Q: The target is the small subunit of exodeoxyribonuclease 7 from Chloroflexota, and the site lies along its helices.

Target sequence: MNDNSKMNLESLSFEQAMQELEQIVTQLENGEQTLQETLAYYQRGQTLVQYCLRLLEQAELTIRTVNDEKP

Starting nanobody: QVQLVESGGGLVQAGGSLRLSCVVSGSVSSELVLGWYRQAPGKQRELVAAIVLDRFIDYVDSVKGRFTISKDNAKKTVYLQMNSLKPEDTADYFCNLLYKEGGLKLVWGQGTQVTVSS

Folding the sequences together gives this model.
């Protein structure tokens, strides 16, 4: 079952969120989506951005350590 | 090794402007997040502005319309233009860079103090 439209943001690791963001940017740059798909990607991207930036706000040390050890 | 050096902080009167600079040294092939954060005495560090994947820009609500984040790839520099400064903007300002090199790596600058007097 594909749960992308229902995925709980709080269940994503920082690395998973950044990976999804990278995929979203790649899709937006490809330019083959409908307008509605483009808007959905942008909205999901903004949500992921705010999530990732909130996590970085609290980071005291290298995020690499958190992502490499606790996916 | 990637290093960040901030400059441009100082004392300024309320209503004034400052431009912070963050110079990125070293070779970075995959920049993911370039951000400005601030920490006032006794408070937790908070986001001010960030550029994510050269596509998304986000600001904390209290600075929207007053601050602008930008970058100059030729100079490898990230800027924070701060206009209409208020005493509550007084803080240490830190830039950071999240980049990919094998795994994710996060670096912070040393910080530059901004003091806004009334």
């Amino acid at each position: 079952m594909n749960d992308n439209s229902k995925m709980n943001l709080e269940s994503l690791s920082f690395e998973q969120a950044m990976q999804e963001l990278e995929q979203i940017v790649t899709q937006l740059e490809n330019g083959e989506q409908t307008l509605q798909e483009t808007l959905a990607y942008y909205q999901r991207g903004q949500t992921l951005v705010q999530y990732c930036l909130r996590l970085l706000e609290q980071a005291e040390l290298t995020i690499r350590t958190v992502n490499d050890e606790k996916p | 090794q990637v290093q960040l050096v901030e400059s441009g902080g100082g004392l300024v009167q309320a209503g004034g402007s400052l431009r912070l600079s963050c110079v990125v040294s070293g070779s970075v092939s995959s920049e993911l997040v370039l951000g400005w954060y601030r920490q006032a005495p006794g408070k937790q560090r908070e986001l001010v502005a960030a550029i994510v994947l050269d596509r998304f820009i986000d600001y904390v609500d209290s600075v929207k319309g007053r601050f602008t984040i930008s970058k100059d790839n030729a100079k490898k520099t990230v800027y924070l233009q701060m206009n209409s400064l208020k005493p509550e903007d007084t803080a240490d300002y830190f830039c950071n860079l999240l980049y990919k090199e094998g795994g994710l790596k996060l670096v912070w600058g040393q910080g530059t103090q901004v003091t806004v007097s009334s």

How are the mutants judged?

A: Each nanobody mutant is built on the current lead and compared with it. All structures and binding outcomes here come from computation, not experiment. Numbering runs sequentially along each chain, without an antibody scheme.

Q: What does F56S+D58S+L104M do?

A: It is predicted to diminish binding sharply. Binder Phe56 originally lies against target Leu21, Tyr42, Gly45, Gln46 and Val49, a patch serine is probably too small to cover. The mutant has no reliable placement, so its contacts are unknown.

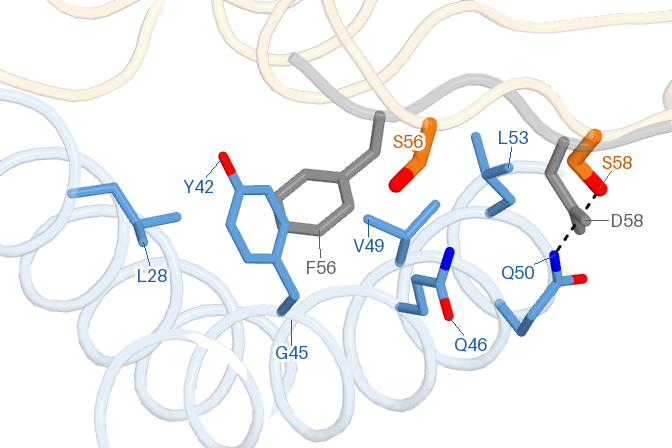
F56S+D58S near target Tyr42, Val49 and Leu53, with old side chains gray, new ones orange and target residues blue. The close-ups each come from a single predicted structure, whose polar contacts are dashed; the text follows the consensus of the predictions, so the two can differ.

Q: And L106F, in CDR3?

A: The modelled interface deteriorates. The ring touches target Leu56, as leucine does, but framework Tyr37 and Arg45 each lose a contact, suggesting that the bulk disturbs its neighbours.

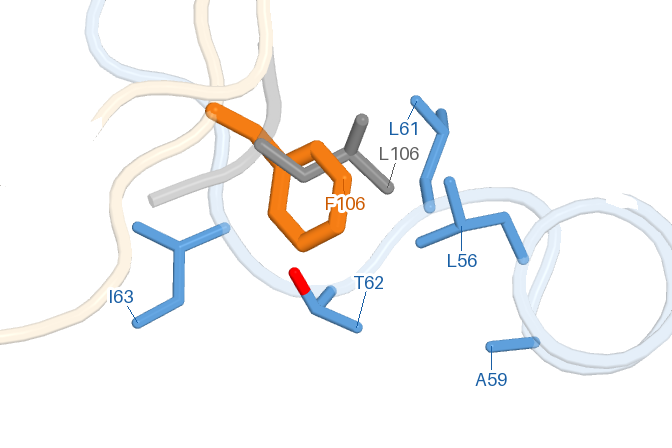
L106F near target Leu56, Ala59 and Leu61.

Q: How about L53F+F56S+L104Y?

A: It is far less likely to bind, by the model, and finds no dependable pose. Two binder leucines that touch the target grow into rings while Phe56 loses its own; their effects cannot be separated.

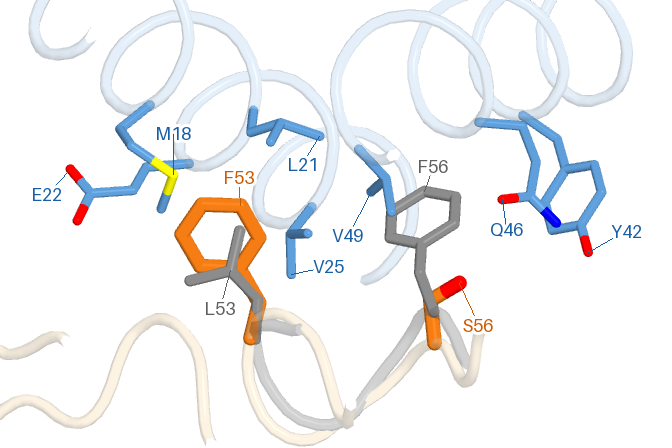
L53F+F56S laid onto the earlier pose, near target Leu21, Val25 and Tyr42.

Q: What happens with V33I+L53R+K100N?

A: The modelled interface deteriorates badly. Binder Arg53 gains a salt bridge to target Glu22 but gives up Leu21, while Asn100 loses lysine's bridge to that glutamate. Relocating a charge pair may not repay the lost hydrophobic packing.

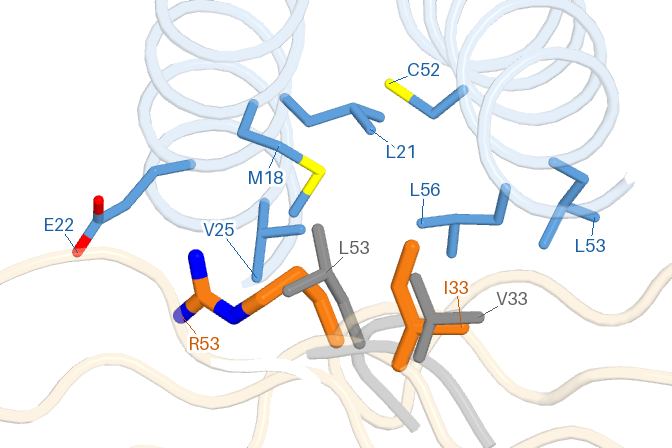
V33I+L53R near target Met18, Leu21 and Glu22.

Q: And L53I+F56M+L98Y?

A: This is predicted to be deleterious. Binder Ile53 keeps leucine's partners, but Met56 misses target Leu21 and Tyr42, and Tyr98 leaves target Phe14 and Met18 for Leu56. The pose shifts, perhaps to accommodate the new shapes.

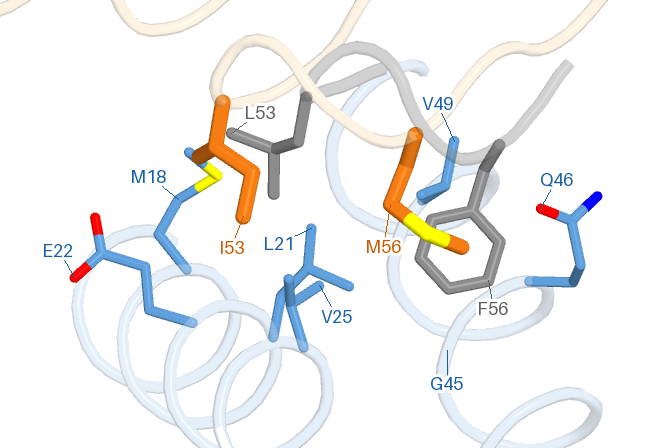
L53I+F56M near target Leu21, Val25 and Val49.

Q: What about L32Q+L53F+F56Q?

A: Binding becomes much less likely, by the model, with no trustworthy pose. Polar glutamines replace the side chains covering target Met18 and the Val49 patch, plausibly a poor match for those oily surfaces.

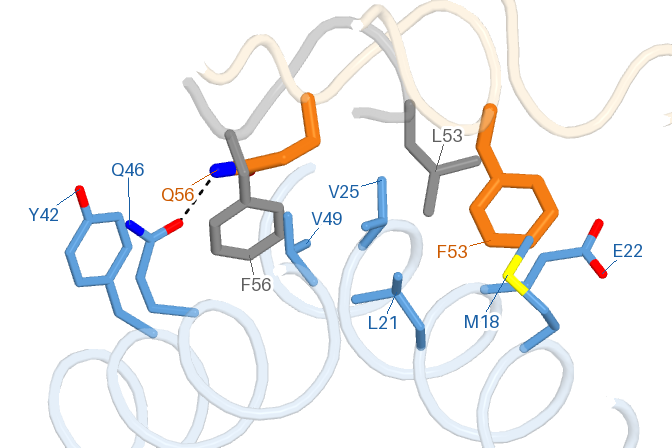
L53F+F56Q near target Met18, Leu21 and Val49.

Q: How does S30K+R55F+E101D fare?

A: The modelled interface improves, making this the current lead. Lys30 in CDR1 forms a salt bridge with target Glu22, where serine had no steady contact. Phe55 in CDR2 keeps target Val25 and Leu28 and adds Glu29 and Tyr42. The charge pair, the broad ring or both could be responsible; binder Asp101 has no stable partner.

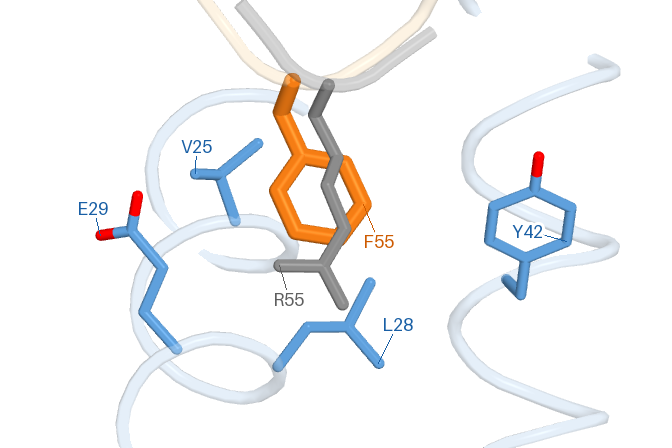
R55F near target Val25, Leu28, Glu29 and Tyr42.

Q: What comes of F55G+D58G+L104F?

A: It is predicted to be strongly deleterious, and its placement is uncertain. The glycines remove side chains resting on target Val25, Leu28 and Leu53, and may also loosen CDR2.

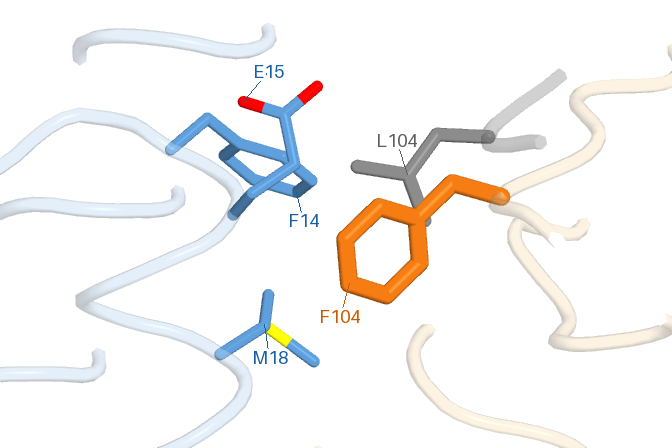
L104F near target Phe14, Glu15 and Met18.

Q: And K30S+F55H+L98F?

A: The modelled interface deteriorates markedly. Ser30 forfeits the bridge to target Glu22, and the more polar His55 retains only target Val25. Although Phe98 adds target Leu56, binder Arg45 ends up near target Arg64, a possible repulsion.

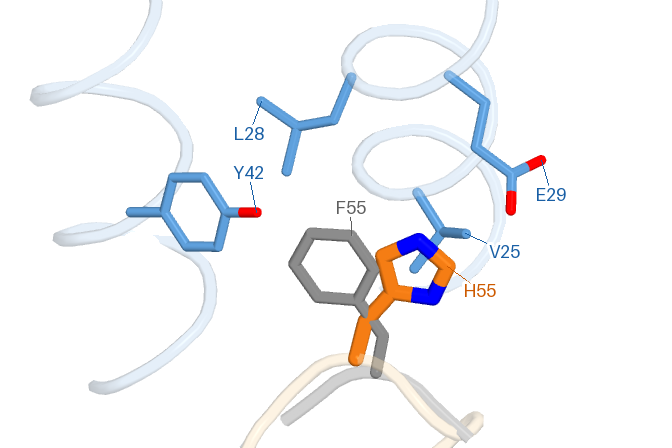
F55H near target Val25, Leu28, Glu29 and Tyr42.

Q: What does V52F do alone?

A: It is predicted to boost binding and joins the current lead. Valine at this CDR2 position reaches target Val49 and Leu53; phenylalanine also reaches target Met18, Leu21 and Cys52. The ring appears to fill hydrophobic space between the helices, outweighing lost framework contacts with target Glu57.

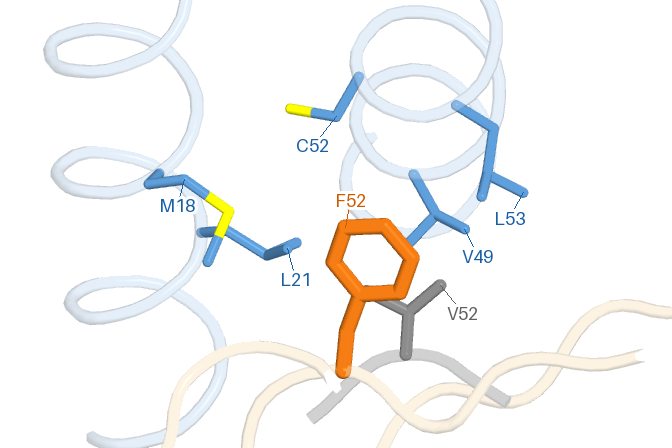
V52F among target Met18, Leu21, Val49, Cys52 and Leu53.

Q: And F56Y?

A: By the model, this mutant is far less likely to bind. Tyrosine gains a hydrogen bond to the backbone of target Tyr42 but loses Ile24, and binder Ile57 loses its backbone hydrogen bond to target Gln46. This largely nonpolar patch may accommodate a hydroxyl poorly, even one with a partner.

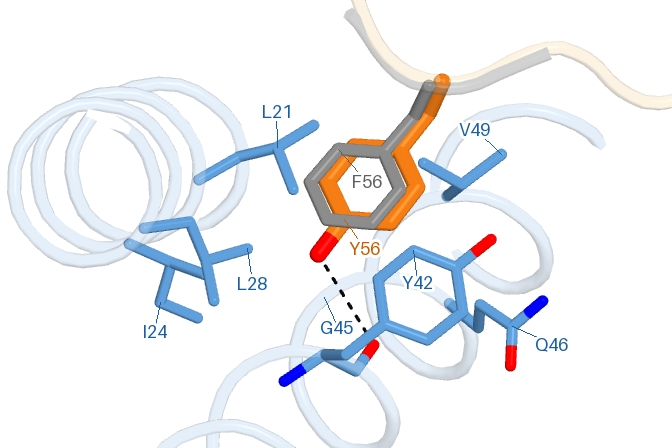
F56Y near target Ile24, Tyr42 and Gln46.

Q: What about Y99W+L106P+V107F, in CDR3?

A: It is predicted to diminish binding. None of these positions holds the target steadily before or after, so direct contacts explain little, though binder Ile57 again loses its bond to target Gln46.

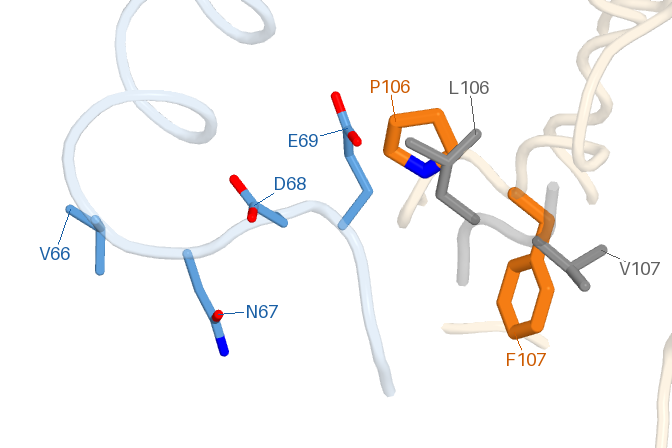
L106P+V107F with target Val66, Asn67, Asp68 and Glu69.

Q: How does K30R+A50T+L98F turn out?

A: The modelled interface deteriorates severely. Arg30 keeps the charge yet only grazes target Glu22, and Phe98 trades target Phe14 for Leu56. Thr50, like alanine, hardly reaches target Leu53. The lost bridge and altered packing may both matter.

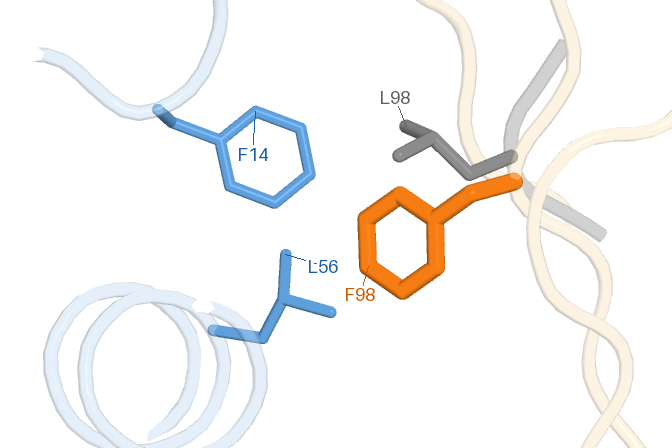
L98F with target Phe14 and Leu56.

Q: And V33I+L34D+D58S?

A: This mutant is more likely to bind, by the model, and becomes the current lead. The larger Ile33 settles against target Met18, which valine only brushed. Ser58 exchanges aspartate's packing against target Leu53 for a hydrogen bond to Gln50, plausibly a better polar match. Binder Asp34 makes no lasting target contact, and no single mutation can take the credit.

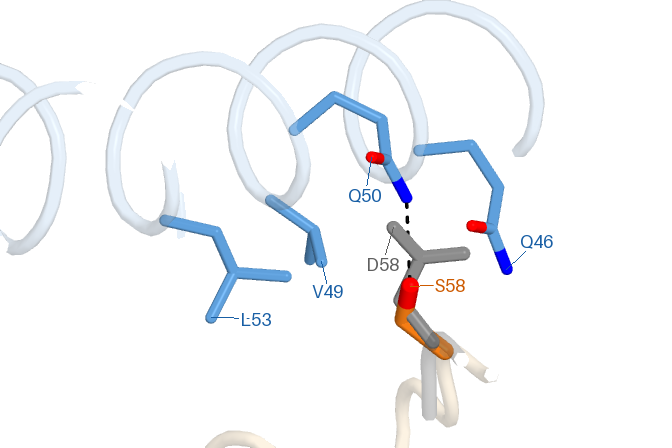
D58S near target Gln50 and Leu53.

Q: What does L104F do by itself?

A: It is predicted to be neutral, so the current lead keeps leucine. Both side chains lie against target Phe14 and Glu15, so the ring finds no new partner, while binder Arg45 loses a salt bridge to target Glu60.

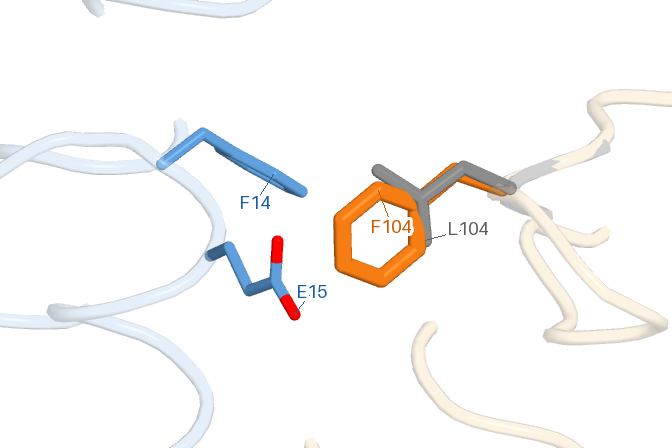
L104F near target Phe14 and Glu15, with the old binder laid onto the new pose.

Q: What about K30R+L32N+F56L?

A: It is predicted to diminish binding greatly. Arg30 pairs with target Glu29 instead of Glu22, which now sits near the binder's like-charged Glu31. Asn32 releases target Met18, and the binder's smaller Leu56 misses target Leu21, Ile24 and Gln46. Charge matching and packing both seem to suffer.

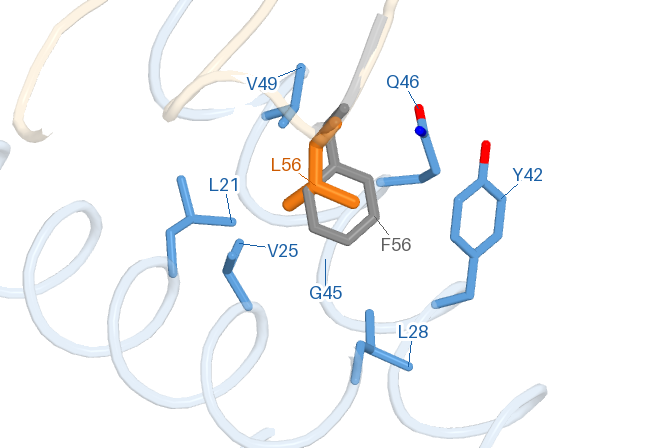
F56L near target Leu21, Val25, Tyr42 and Val49.

Q: And F55L+S58G+L98V?

A: The modelled interface deteriorates steeply, and the pose moves. Leu55 keeps target Val25 but not Leu28 or Glu29, Gly58 drops the bond to target Gln50, and Val98 swaps target Phe14 for Leu56. The smaller side chains apparently cannot span the same surface.

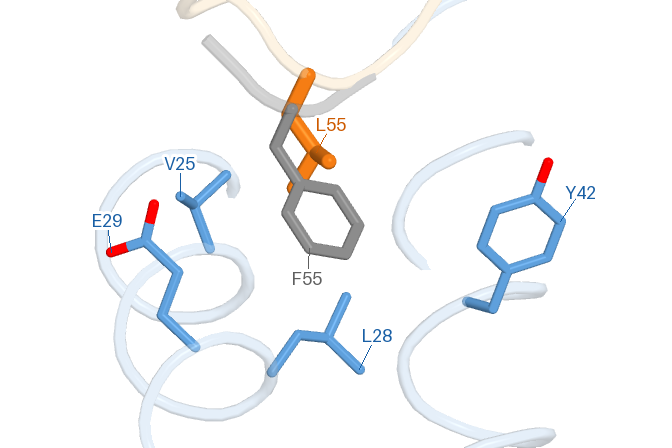
F55L near target Val25, Leu28 and Glu29.

Q: How does K30Y+L53I+F56M fare?

A: Binding is less likely, by the model. Tyr30 hydrogen-bonds to target Glu22 but lacks lysine's charge. Binder Ile53 and Met56 both lose target Val25, and the methionine also misses target Leu21 and Ile24, suggesting poorer coverage of that helix.

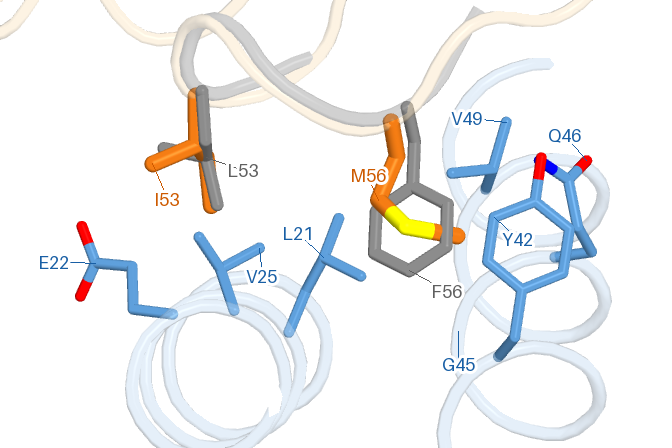
L53I+F56M near target Leu21, Glu22, Val25 and Tyr42.

Q: And F52V+F55V+S58D?

A: It is predicted to be deleterious. Binder Val52 retains only target Val49, and Val55 only target Val25. Asp58 still bonds to target Gln50, so the missing rings are the likelier cause.

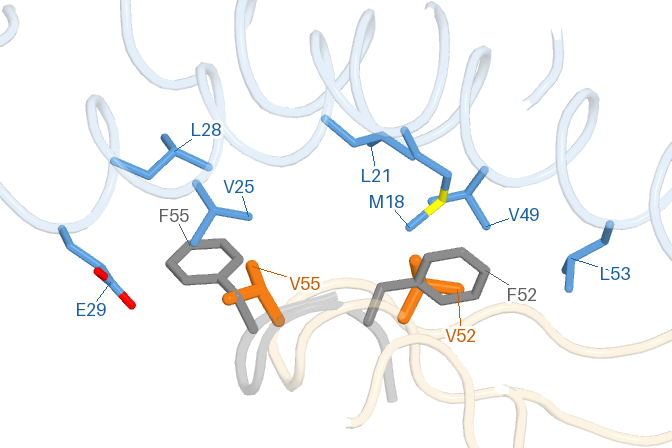
F52V+F55V near target Met18, Val25, Leu28 and Val49.

Q: Which design is best overall?

A: The one carrying S30K+V33I+L34D+V52F+R55F+D58S+E101D. It has a confidently predicted interface and is far more likely to bind than the start, by the model.

Final sequence: QVQLVESGGGLVQAGGSLRLSCVVSGSVSKELIDGWYRQAPGKQRELVAAIFLDFFISYVDSVKGRFTISKDNAKKTVYLQMNSLKPEDTADYFCNLLYKDGGLKLVWGQGTQVTVSS

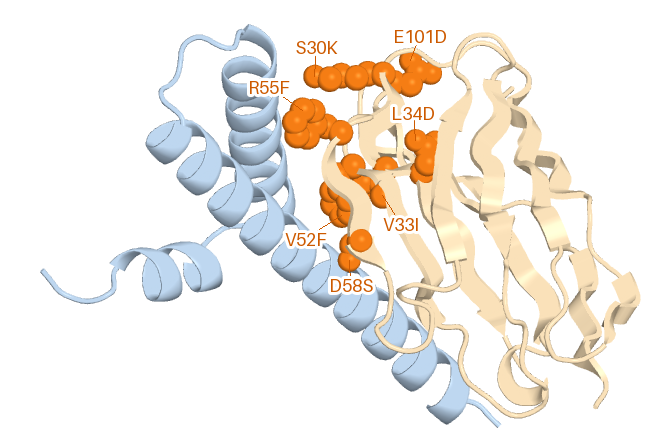
The final complex, target pale blue and binder pale orange, with side chains that differ from the start as orange spheres.

Q: So what does this target want from a binder?

A: The predictions favor a hydrophobic CDR2, with Phe52, Leu53, Phe55 and Phe56 covering the helical surface around target Met18, Leu21, Val25 and Val49. Single mutations support phenylalanine at binder positions 52 and 56; most other preferences rest on combined changes.

Around that core, they favor Lys30 facing target Glu22, Leu32 and Ile33 on target Met18, and a hydrogen-bonding residue such as Ser58 near target Gln50. Binder Leu98 and either leucine or phenylalanine at 104 cover target Phe14. They disfavor shrinking the CDR2 rings, adding polarity to that core, even a hydroxyl at binder position 56, and enlarging binder Leu106 to phenylalanine.